Designing a nanobody against CheD

A helical glutamate stands out at this site on CheD, a probable chemoreceptor glutamine deamidase from bacteria, because several consecutive residues of the starting nanobody gather around it. Nothing here rests on measurement: every structure and every effect on binding is predicted.

Target sequence: MSEENIINVNMAAMNVATPPRHLRTVLGSCVGVFLYEPRLKLGGLVHIMLPDAPEGAAPGSFNPAKFATSGIPALIDLMQKEGAVKKNLVCKICGGAKMFAGFSANSVVDIGSRNQTAVIDTLAKAGLKIVAKDVGGTSGRKILADLETGLIKIMHFNVGEKVI

Starting nanobody: QVQLQESGGGLVQAGGSLRLSCAASGSTSNILKMGWYRQAPGKLRELVAAIFRSGVIDYADSVKGRFTISRDNAKNTVYLQMNSLKAEDTAVYYCNARVLERGEAVDYWGQGTQVTVSS

Computed backbone of the complex, before any changes:
Amino acid sequence: MSEENIINVNMAAMNVATPPRHLRTVLGSCVGVFLYEPRLKLGGLVHIMLPDAPEGAAPGSFNPAKFATSGIPALIDLMQKEGAVKKNLVCKICGGAKMFAGFSANSVVDIGSRNQTAVIDTLAKAGLKIVAKDVGGTSGRKILADLETGLIKIMHFNVGEKVI
Amino acid sequence: QVQLQESGGGLVQAGGSLRLSCAASGSTSNILKMGWYRQAPGKLRELVAAIFRSGVIDYADSVKGRFTISRDNAKNTVYLQMNSLKAEDTAVYYCNARVLERGEAVDYWGQGTQVTVSS
Repeated sequence: MSEENIINVNMAAMNVATPPRHLRTVLGSCVGVFLYEPRLKLGGLVHIMLPDAPEGAAPGSFNPAKFATSGIPALIDLMQKEGAVKKNLVCKICGGAKMFAGFSANSVVDIGSRNQTAVIDTLAKAGLKIVAKDVGGTSGRKILADLETGLIKIMHFNVGEKVI
Repeated sequence: QVQLQESGGGLVQAGGSLRLSCAASGSTSNILKMGWYRQAPGKLRELVAAIFRSGVIDYADSVKGRFTISRDNAKNTVYLQMNSLKAEDTAVYYCNARVLERGEAVDYWGQGTQVTVSS
């Protein structure tokens, strides 16, 4: 696949695309949330870094894509502005690894599990069903979402690849 | 149905600028995205720039910083400002509109306009 057809979604960012584009990101403890509208072949990806948006922060004072509780609603809204119908959205999530598993066992740095929980809870509150996931573990992931098919190719560091 | 009319192509020296226009007419109320693709001899058609109805913009890496896509919603027209042109930008440039029809996305294409960048 040509590099020209790949859009990277960096940490704390989101983007939308259609074929022939693919959305790519690299995930450690962050969680990628992929929404896909099959009728439109429209996909969106947000790269969530942290569970919760700042309490009491003014709108526009922070990057909504950085947090599960703000980034997921923002991606849903963006998809709907592009013509998506919420009930048609296919939702897949990846990431949330414990990247410092050999670093400290009692650390609050297990942000991967906290991100997973916040993402799952936020999606449930938004009324979206997760149809596929590849989360947790101790290995980083490179993911490539194909907008023609809605499939995600996942390449685990030092492990094989799979598709969801 | 949507019809697309490109204009603004031509011959330009390297380092120069051109501005392409694409006016959409017909059943334009359900346009989801408009943009520009290009095709050079012996190459596949490739995306140059697109603007989604939400305002999200997608640029090919090869044109970032040099080309700017913009839109006039009142006229259903998109523009491509092409600056710092290089010989490798020589191609036929096609306007594209992605339209929601009967619950599905359908692509429409213009006839194309030639851009030739001379050394």

Numbering runs sequentially along each chain, without an antibody scheme. The glutamate is target E82, met by F52, R53 and S54 of the binder's CDR2. CDR2 also reaches target V16 on a strand and R21 in a loop, CDR1 meets target T18, and CDR3 lies against the target loop carrying R39 and L40. Each candidate is made from, and compared with, the best design so far.

1. L32M changes a CDR1 leucine that only grazes target L40 and E82. The modelled interaction gets stronger, and the substitution is kept. M32 packs against L40, probably because its flexible, unbranched chain reaches the leucine more easily. The gain comes even though binder R53 loses its hydrogen bond to the target K81 backbone, and the binder G103 backbone loses its bond to target R39.

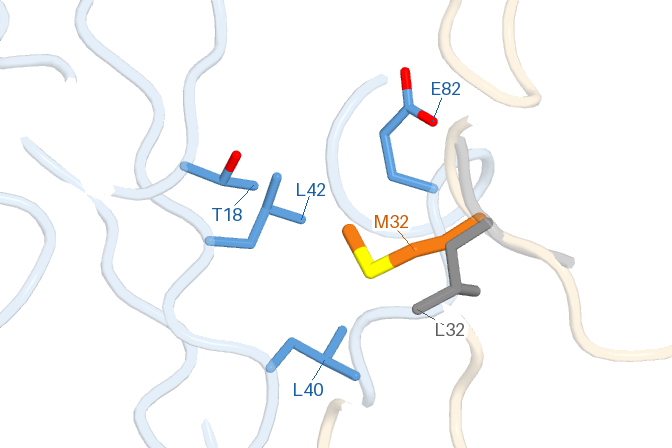
L32M near target T18, L40, L42 and E82, with the old side chain in gray, the new one in orange and target residues in blue. These views use one predicted model apiece and draw its polar contacts as dashes; the text follows the consensus of the predictions, so the two can differ.

2. G103E replaces a CDR3 glycine that now just brushes target R39. Predicted binding is essentially unchanged, so glycine stays. Binder L100 picks up packing on R39, but E103 itself hardly meets the arginine. Placing opposite charges near each other does not guarantee a salt bridge.

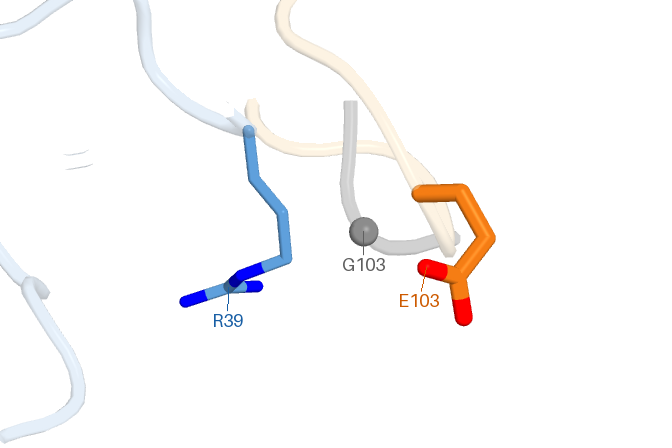
G103E beside target R39.

3. D58W removes the CDR2 aspartate that forms a salt bridge with target R21. This is computed to be highly unfavorable, and no reliable binding arrangement emerges. Tryptophan has no charge to offer the arginine and is probably too bulky as well.

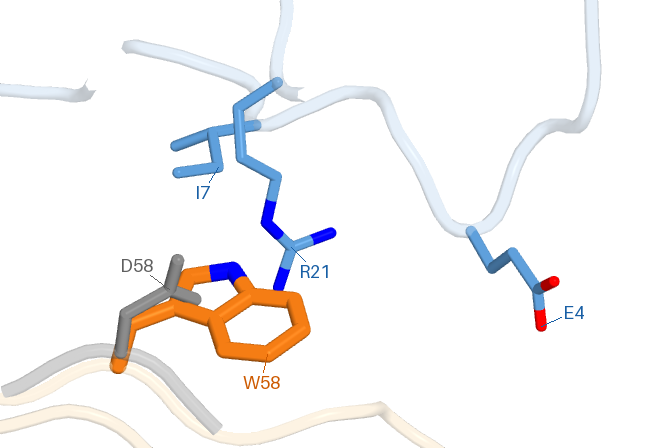
D58W laid onto the earlier design's pose, with target E4, I7 and R21.

4. S54Q alters the CDR2 serine that hydrogen-bonds to target E82 through both backbone and side chain. The candidate is expected to be a much weaker binder, and its position on the target is uncertain. Glutamine can also donate hydrogen bonds, but its amide probably extends too far for this close fit.

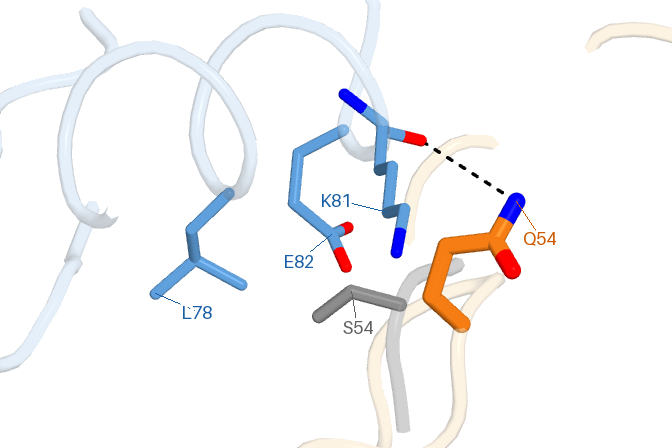
S54Q with target L78, K81 and E82.

5. D58E lengthens the binder's salt-bridge partner for target R21 by one methylene. The substitution is predicted to impair binding severely, leaving no trustworthy model of the complex. Since the charge is preserved, the position seems to need aspartate's particular reach too.

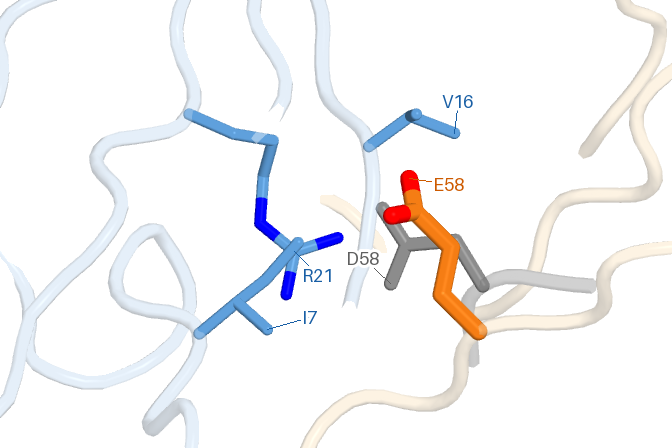
D58E with target I7, V16 and R21.

6. M32I exchanges the CDR1 methionine resting on target L40 for isoleucine. The modelled interaction gets far weaker. I32 still packs on L40, and binder S54 adds packing on target E82, so the contacts do not explain the drop. Branching next to the backbone may strain the loop.

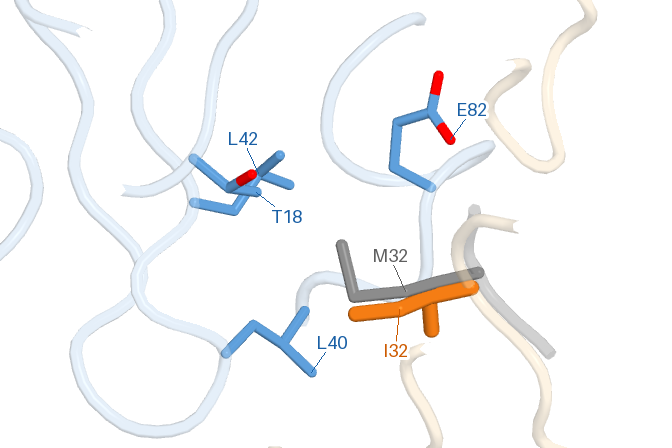
M32I among target T18, L40, L42 and E82.

7. K33W replaces the CDR1 lysine that hydrogen-bonds to target T18. It is expected to hurt a great deal. W33 scarcely reaches T18, and binder R98 loses its hydrogen bond to the target L40 backbone. New packing of binder F52 on target L42 does not compensate. The large ring probably disturbs its neighbors besides giving up a polar contact.

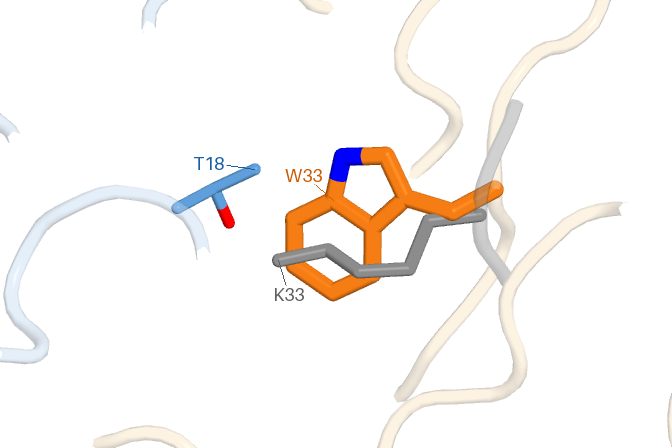
K33W next to target T18.

8. I57L changes a CDR2 residue with no lasting contact with the target. The substitution is computed to be favorable and joins M32 in the best design so far. L57 makes no steady contact either, although binder L100 now packs on target R39. That packing brought no gain with G103E, so the cause is unclear; a subtle effect on CDR2's shape is possible.

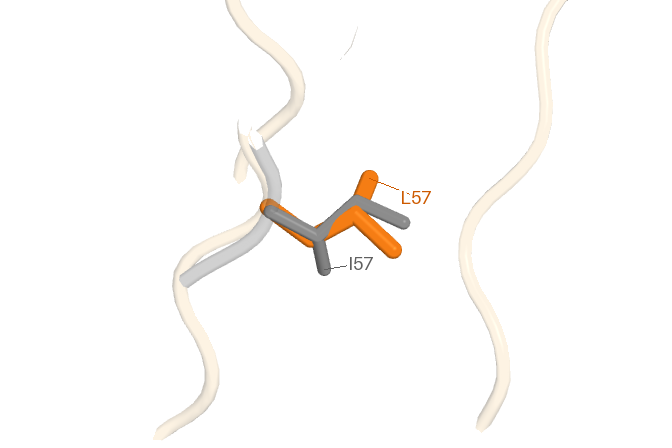
I57L, with no target residue near enough to be drawn.

9. L100K puts lysine in place of a CDR3 leucine that packs on target R39 and L40. It is predicted to improve binding and is carried forward. K100 keeps the packing on L40 and hydrogen-bonds to the backbone of target G83. R39 is now met by the backbone of binder R102, through a hydrogen bond, and by binder E104, through packing. Lysine likely suits the spot because its hydrocarbon stem can lie on a leucine while its amine reaches a backbone carbonyl.

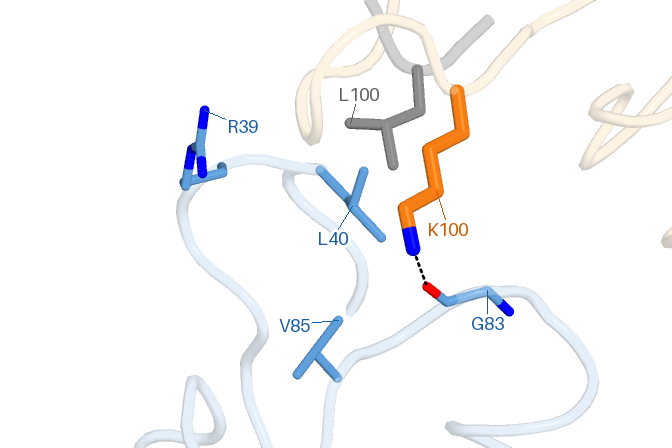
L100K with target R39, L40, G83 and V85.

10. D58Y swaps the CDR2 aspartate paired with target R21 for tyrosine. A much weaker binder is expected, and again the complex cannot be modelled with confidence. A neutral hydroxyl on a long ring is apparently no substitute for a short carboxylate, which agrees with D58W and D58E.

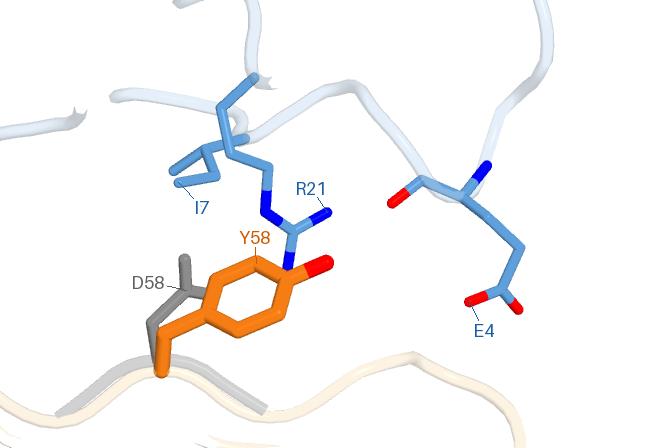
D58Y laid onto the earlier design's pose, with target E4, I7 and R21.

11. Y59H changes a CDR2 tyrosine whose backbone hydrogen-bonds to target R21. The modelled interaction stays about level, and tyrosine is retained. H59 has only a glancing contact with R21, suggesting that neither this backbone bond nor the tyrosine ring matters much.

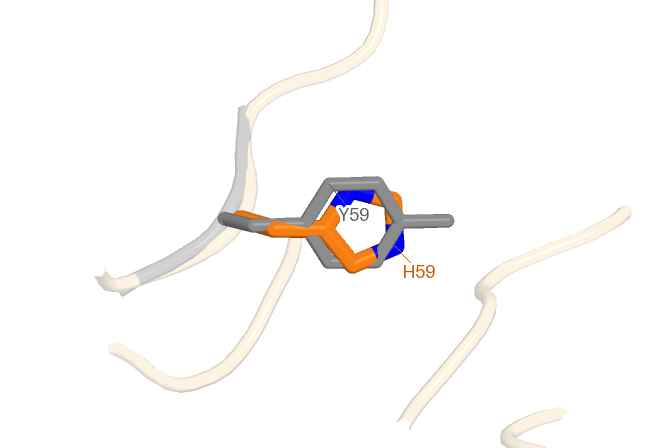
Y59H, with no target residue within drawing range.

12. K33G strips away the CDR1 side chain that hydrogen-bonds to target T18. This is computed to be unfavorable. G33 has no persistent contact with the target. The penalty is smaller than for K33W, which suggests that losing the bond is costly and that adding bulk costs more.

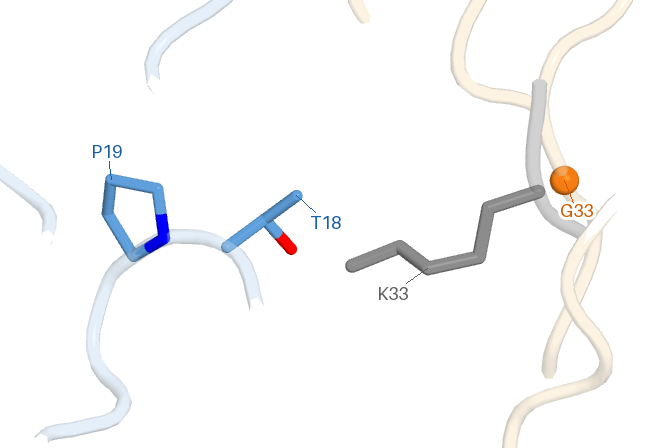
K33G near target T18 and P19.

13. S54K brings a positive charge to the CDR2 position where serine hydrogen-bonds to target E82. Binding is predicted to be greatly impaired. K54 packs on target K81 and E82, but serine's hydrogen bonds are gone and no salt bridge replaces them. Lysine is probably too long to aim its amine at the glutamate.

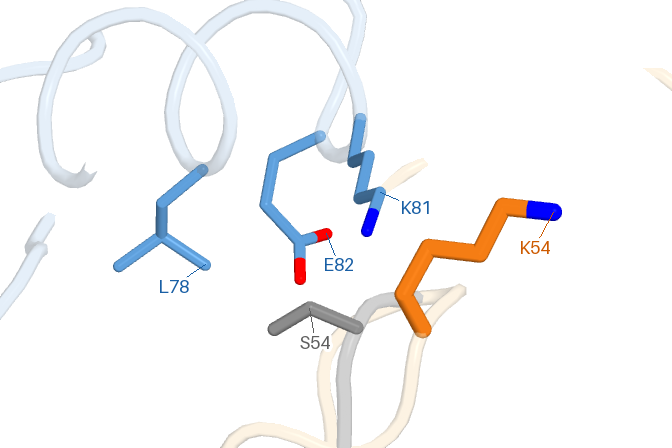
S54K with target L78, K81 and E82.

14. S54N trades the same serine, hydrogen-bonded to target E82, for asparagine. The modelled interaction weakens sharply. N54 preserves the backbone bond to E82 but loses the side-chain one. Together with glutamine and lysine, this suggests that polarity is not enough and that a small hydroxyl fits best.

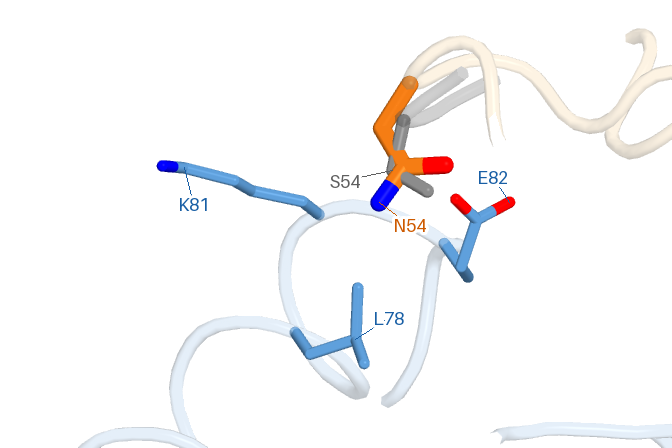
S54N with target L78, K81 and E82.

15. V56F enlarges a CDR2 valine that packs on target V16. The substitution is expected to hurt badly. F56 packs on both N15 and V16 of the target, so lost contact is not the explanation. The ring may be too large to let the rest of CDR2 sit properly.

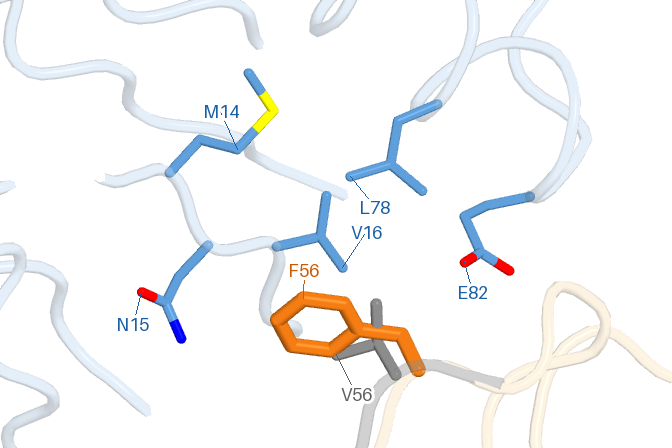
V56F with target M14, N15, V16, L78 and E82.

16. A105V changes a CDR3 alanine that packs on target L40 and shares a backbone-to-backbone hydrogen bond with target R39. The result is computed to be strongly unfavorable. V105 still touches L40, but the backbone bond disappears, as do the contacts of binder R102 and E104 with R39 and of binder F52 with target V16. The branched side chain probably pushes CDR3 off the target loop.

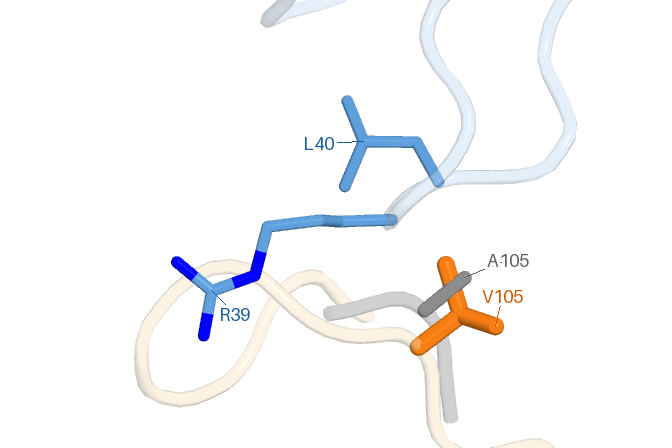
A105V against target R39 and L40.

The best design overall carries L32M/I57L/L100K. It has a confidently modelled interface and is expected to be a much stronger binder than the starting nanobody.

Final nanobody: QVQLQESGGGLVQAGGSLRLSCAASGSTSNIMKMGWYRQAPGKLRELVAAIFRSGVLDYADSVKGRFTISRDNAKNTVYLQMNSLKAEDTAVYYCNARVKERGEAVDYWGQGTQVTVSS

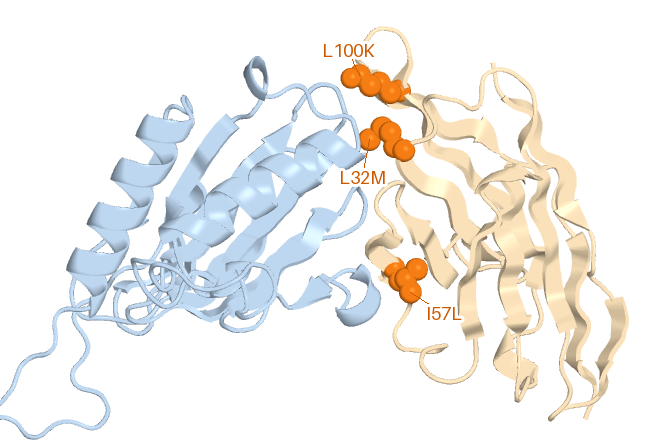
The final complex, with the target in pale blue, the binder in pale orange and side chains that differ from the start as orange spheres.

For this target, the predictions favor short, precisely placed polar groups in CDR2: binder D58 for target R21, and binder S54 for target E82. Beside them, binder F52 covers target V16, A17, T18 and E82, and the compact V56 rests on V16. Target T18 is best served by a slender hydrogen-bond donor, binder K33, and also receives packing from binder R98.

Around target L40, the models prefer flexible, unbranched chains, binder M32 and K100, with the lysine also reaching the target G83 backbone. Binder position 105 should stay small so that its backbone can pair with target R39. Leucine is favored at binder position 57 for unclear reasons, while 59 and 103 tolerate the substitutions tried. The changes predicted to cost most, and so to avoid, are aromatic rings at binder positions 33, 56 and 58, branching next to the backbone at 32 and 105, and longer side chains at 54 and 58, even when polarity or charge is preserved.